Design review of a minibinder against a Bacteroidota DNA methylase

An arginine on one helix of the target, a DNA methylase from Bacteroidota, paired with two aspartates of the starting minibinder at once. None of these binders was made or assayed, so every structure and binding effect is a prediction.

Target sequence: MKEILTQINGIPIHKNFVENLPYNPKLKALLNEKRKAGILSEVIFWKQVRAKSFHHIDFDRQRIIGNYIVDFYVKKLGLIVEIDGWSHDLKKDYDELRQKYLESLGLKIFRVTDFDVKNNLSVVMKDLENFVVENYGC

Starting binder sequence: MKLTKEQLRAALARAIEENPSLATDYSQSELSAAVEKITGVTDLDPDEVDDAHYDVLDYIAEQRKAQQ

Predicted complex (target, then binder):
């Protein structure tokens, strides 16, 4: 049975929990460093989703999952949002392993570029709506 | 009013005793709400709550290993 979380543009969105996510405690120090850095695109995106302001959906900011720190996480959907920097192509093998691992846990990943968050934010937020409807819409 | 790190850990440990799902299937807003319910403090830094929560998770994991 699919429980309903919210509606986006009149379309019901079902919940999708991933239970017992792994946690590598060695990443706590790195997480604290990332939080102090205050990356602008993450701040911009956070302002759009904080306090359930994006369709009443509860976002976590920067979460440790396995051996990775994800930029944003939605518990009730099993959804990761990743903001990729300009060096993404230089780390292609790492990014593929990261994505395969996170998907193997049952998580879905929505990716946007740092550039688009800074310069095309309304398009980013519309694309996120479409992604959520396509993957979780009833 | 601010809570010390030790007060945050204590509140989160109690919250997990009352609702074990907070150890495994939580969100950051749920952790902050649980600390507010136990302590009455509403001006919480979510990063500090989250960091204290990881400390409690590590403590729980160490206790389980000691019981092997």

That arginine was R35, and its partners were D47 and D50 in the binder's fourth helix. Further along, binder Y54 lay among target Y23, K28, L31 and I64. Binder residues 25 to 30, running from a loop into the third helix, met a charged patch including target E19, D58, D60, R63 and K75. All swaps were in the binder, each made on the best design so far, the incumbent.

Mutant 1. E30D ranked worse than the starting design. Either acid at this third-helix position formed a salt bridge with target K75, so the contacts did not explain the drop.

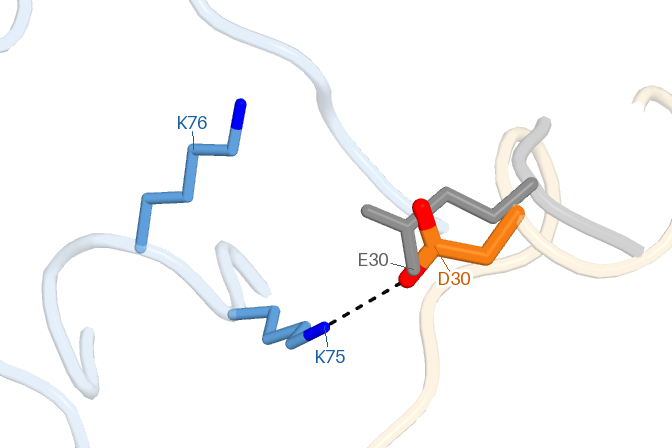
E30D beside target K75 and K76, with the old side chain gray, the new one orange and target residues blue. In every panel, a dashed line is a polar contact in that particular model; the discussion ignores those that don't recur across predictions.

Mutant 2. With D25L, computed binding went up, and this mutant became the incumbent. The loop aspartate had hydrogen-bonded to target N20 and K75 but sat near the negative E19. Leucine rested against target F17, E19 and K75, while binder T24 and Q28 gained hydrogen bonds to the backbones of target N20 and Q62. Trading charge repulsion for nonpolar packing probably helped.

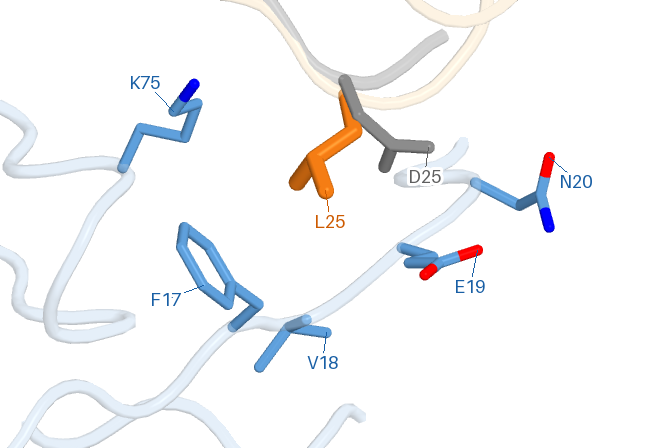
D25L with target F17, E19, N20 and K75.

Mutant 3. K2A, E18A, L25D and S32E together scored below the incumbent. Only position 25 had steady target contact, and restoring its aspartate undid the packing on target F17 and the new bonds from binder T24 and Q28. That reversal was the likeliest cause.

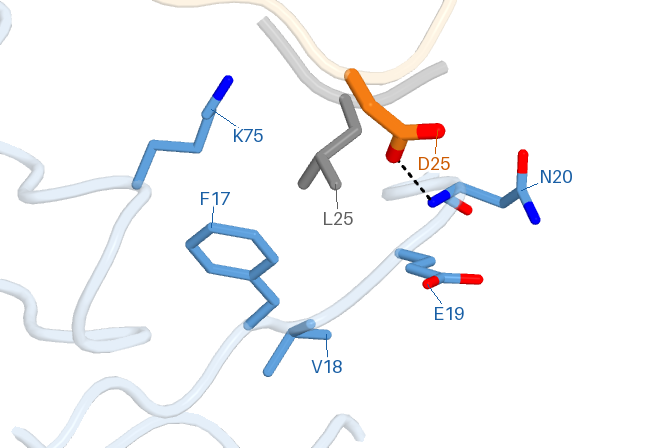
L25D with target F17, E19, N20 and K75.

Mutant 4. E30D, now alongside binder L25, was predicted to be very damaging. The bridge to target K75 survived, but binder Q28 and Y54 lost hydrogen bonds to target Q62 and Y23. Reaching the lysine with a shorter acid may have strained the fit elsewhere.

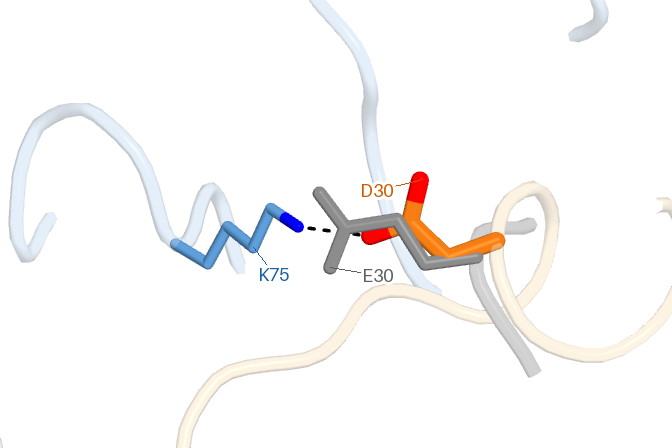
E30D beside target K75.

Mutant 5. Q28Y, E30D, S32I and D50S ranked better, and all four were carried forward. In the third helix, tyrosine kept glutamine's contacts with target D60 and Q62, gave up a bond to R61, and added packing on R63 and a hydrogen bond to R35. Binder S50 replaced a salt bridge to target R35 with a hydrogen bond, binder D30 kept its bridge, and I32 made no lasting contact. The tyrosine was a plausible contributor, but its effect was not isolated.

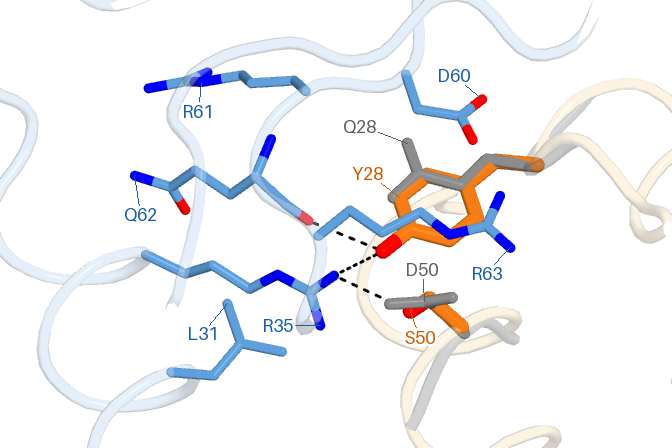
Q28Y and D50S with target R35, D60, Q62 and R63.

Mutant 6. D51L was predicted to be tolerated, ranking about level with the incumbent, and was not kept. This fourth-helix aspartate only grazed target N32 and R35. Leucine brushed those and target K28 and L31, apparently too lightly to matter.

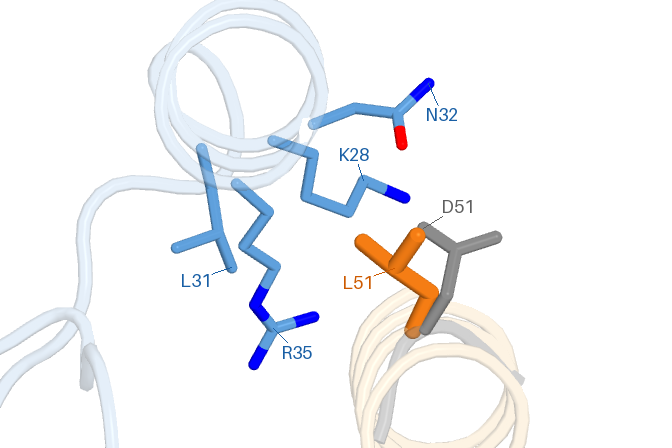
D51L with target K28, L31, N32 and R35.

Mutant 7. Y26F, S27L, D47T and D58E sent computed binding sharply down, and the binder could not be placed reliably. The swaps removed the hydroxyls that had bonded to target R63 and D58, removed the charge paired with target R35, and lengthened the acid facing target K28. Any of these could have contributed.

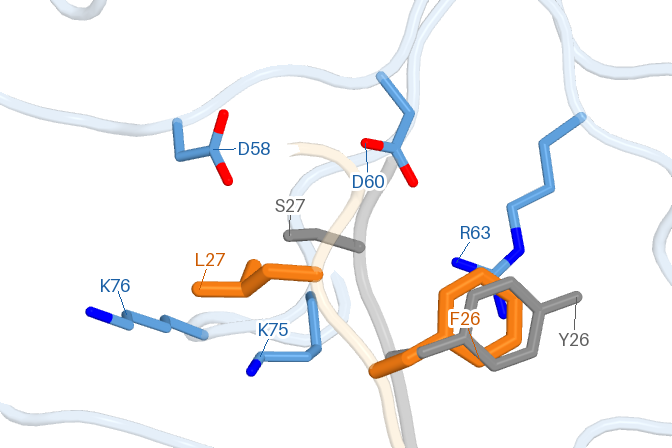
Y26F and S27L laid onto the incumbent's pose, with target D58, R63 and K75.

Mutant 8. L25N, Y28L, D30E and S50F ranked far worse, leaving the binding geometry uncertain. A polar group replaced the leucine against target F17, and both hydroxyls bonded to target R35 disappeared, plausibly weakening two parts of the interface together.

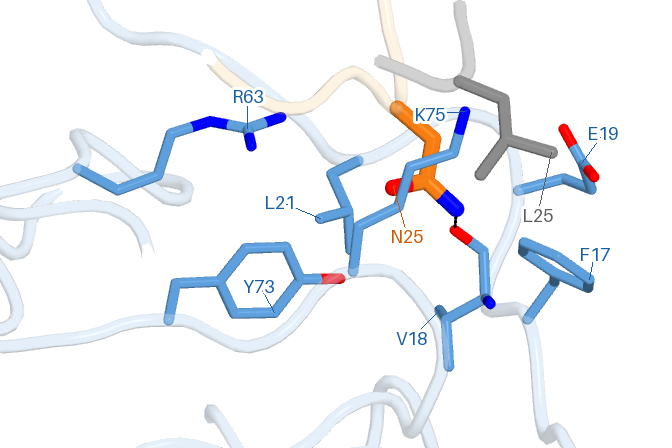
L25N with target F17, E19 and K75.

Mutant 9. S27G, Y28Q, V49I and S50Q scored far below the incumbent. Glycine held target D58 through backbone alone, and binder Q28 lacked tyrosine's contacts with target R35 and R63. Binder Q50 bonded to target R35, R61 and Q62, while binder I49 stayed out of the interface. The binder shifted toward target K52 and K76 and away from N20, and the new contacts evidently did not compensate.

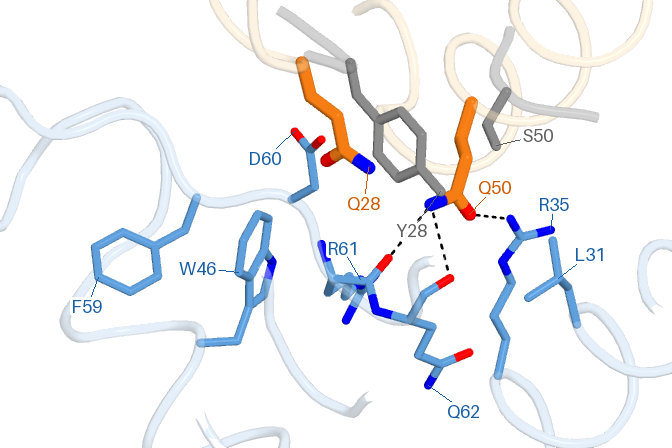
Y28Q and S50Q with target R35, D60, R61 and Q62.

Mutant 10. S27H alone was predicted to be severely damaging. The loop serine had hydrogen-bonded to target D58 while lying against K75. No dependable complex emerged with histidine, suggesting that its ring was too large for this space.

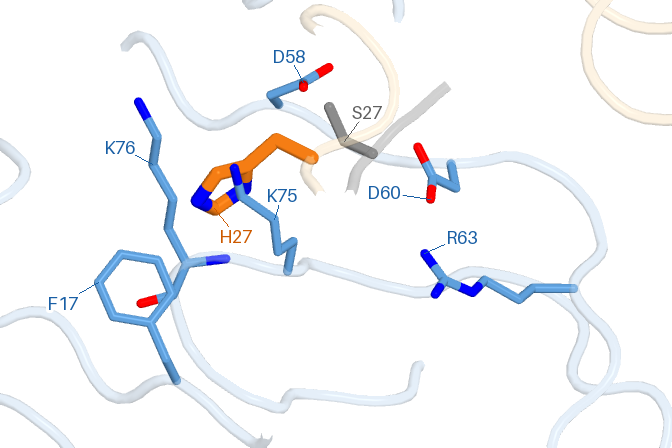
S27H overlaid on the incumbent's pose, with target D58, D60 and K75.

Mutant 11. Computed binding went down steeply with S50W. Tryptophan lay against target R35 in place of serine's hydrogen bond, and binder Y28 and Y54 lost their bonds to target R35 and Y23. The bulky ring probably disturbed the polar network around the arginine.

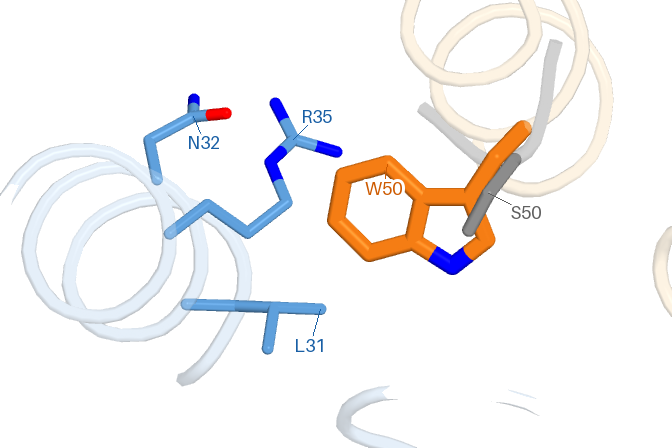
S50W with target L31, N32 and R35.

Mutant 12. D30N ranked far worse and yielded no trustworthy placement. Asparagine is about the size of aspartate but neutral, which pointed to the charge pairing with target K75 as an important anchor.

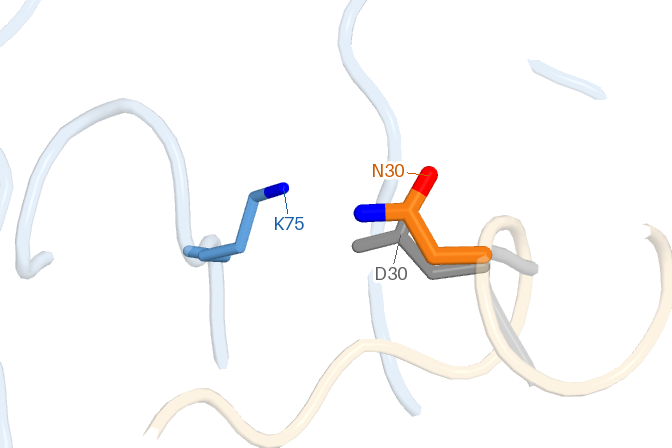
D30N laid onto the incumbent's pose beside target K75.

Mutant 13. Y26F, S27T, Y28Q and S50Q scored far below the incumbent, with too uncertain a structure to assign new contacts. Losing the tyrosine hydroxyls that had engaged target R63 and R35 may have mattered, as may enlarging both serines.

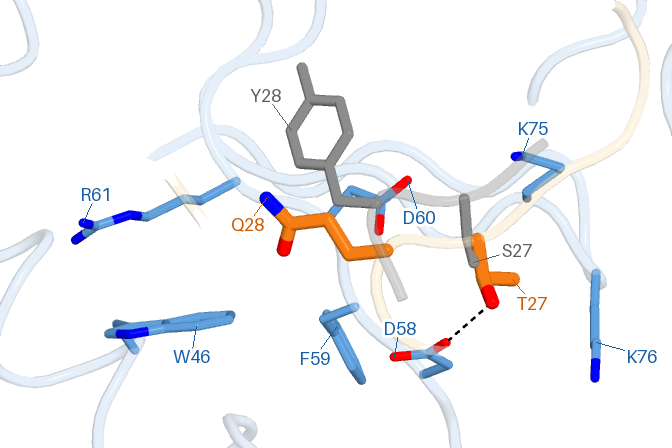
Y28Q and S27T with target D58, D60, R61 and K75.

Mutant 14. L25F, Y26N, S29D and Y54Q were predicted to be highly damaging, and no clear binding mode remained. The rings lying on target R63 and among Y23, K28, L31 and I64 were gone. An acid also replaced a serine bonded to target D58, possibly adding repulsion.

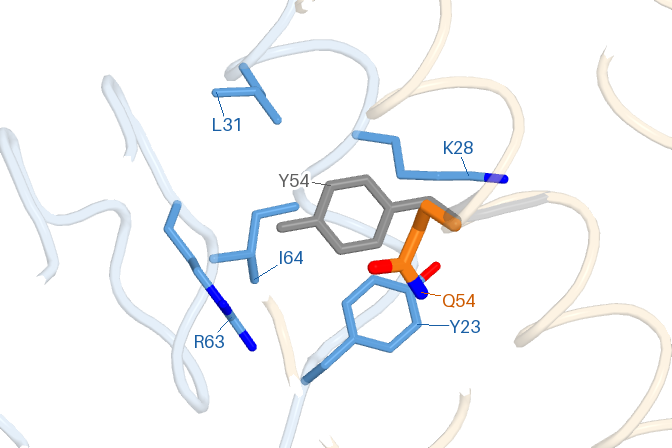
Y54Q overlaid on the incumbent's pose, with target Y23, K28, L31 and I64.

Mutant 15. With L25I, Y26R, Y28H and D47E, computed binding went far down, and the binder's position was unresolved. Arginine at 26 may have repelled target R63. The other swaps reshaped the residue against target F17 and two partners of target R35, so no single cause could be assigned.

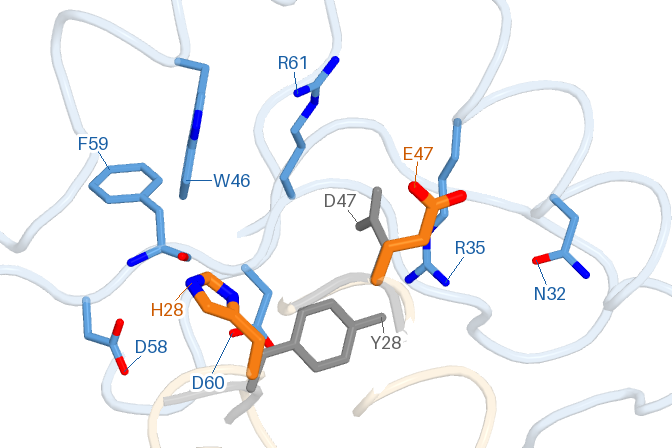
Y28H and D47E laid onto the incumbent's pose, with target R35, D60 and R61.

Mutant 16. L25F, S27Y, S50E and D51E ranked far below the incumbent and gave no reliable complex. Larger residues replaced the serines bonded to target D58 and R35. Crowding would fit mutants 10 and 11, though these four swaps were not separated.

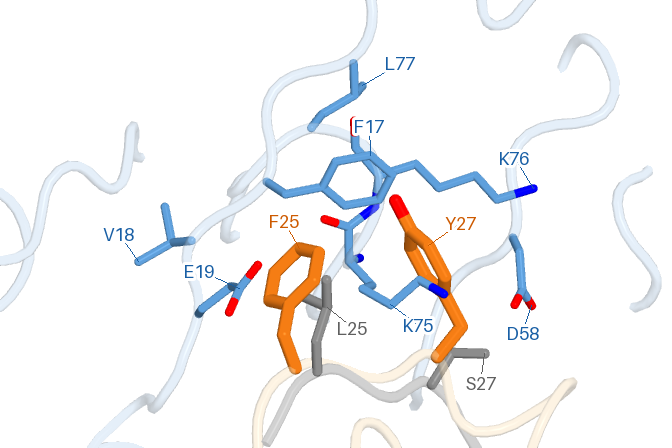
L25F and S27Y overlaid on the incumbent's pose, with target F17, E19, D58 and K75.

Mutant 17. Y26W, S29A, S50A and L57M scored far lower. Tryptophan kept the packing and backbone bond to target R63 but lost the side-chain bond. The alanines gave up hydrogen bonds to target D58 and R35, methionine lacked leucine's contact with target Y23, and binder Y54 lost contacts with target Y23 and L31. These losses probably added up.

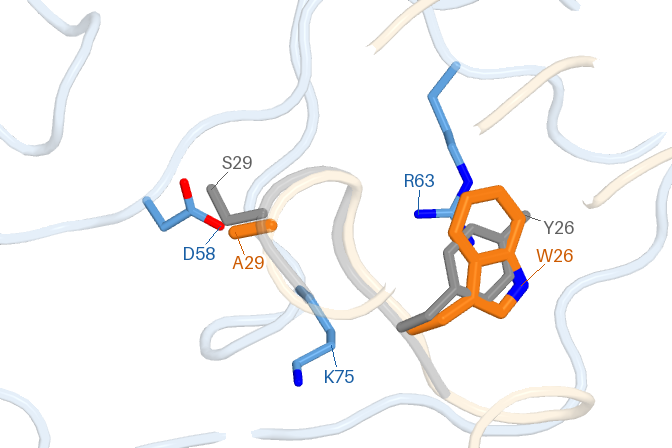
Y26W and S29A with target D58, R63 and K75.

Mutant 18. L25M, D51E, Y54R and L57N were predicted to be very damaging, with no convincing bound arrangement. Binder Y54 and L57 had both covered target Y23. Their more polar replacements probably suited that surface poorly, and the arginine risked repelling target K28.

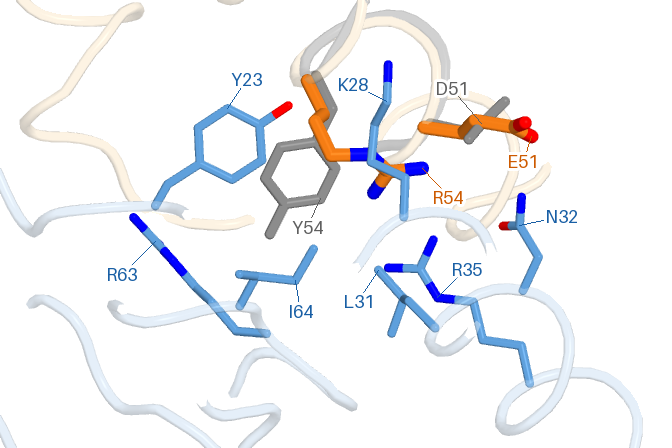
Y54R and D51E laid onto the incumbent's pose, with target Y23, K28, L31 and R35.

The best design overall was mutant 5, which carried D25L, Q28Y, E30D, S32I and D50S. It ranked far above the start, and its interface was predicted with confidence.

Final binder sequence: MKLTKEQLRAALARAIEENPSLATLYSYSDLIAAVEKITGVTDLDPDEVSDAHYDVLDYIAEQRKAQQ

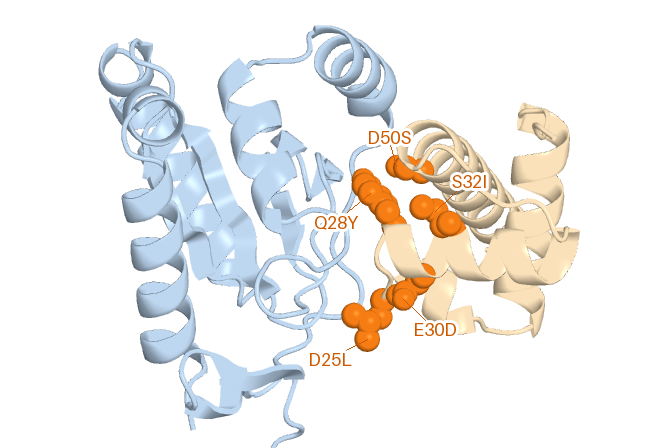
The final complex, with the target pale blue, the binder pale orange and side chains that differ from the start as orange spheres.

In the binder's loop and third helix, the predictions favored leucine over aspartate at 25, against target F17 and E19, a small hydroxyl at 27 for target D58, and an acid at 30 for target K75. Glutamate beat aspartate at 30 in both direct comparisons, although the final design carried aspartate. Tyrosines at 26 and 28, engaging target R63 and R35, and serine at 29 were supported only by combined swaps.

In the fourth helix, the favored design met target R35 with binder D47 and S50, covered target Y23 with binder Y54 and L57, and paired target K28 with binder D55 and D58. Of these, only position 50 was varied alone, while nearby 51 tolerated leucine. The clearest things to avoid were an acid at 25, a bulky ring at 27 or 50, and loss of the charge at 30.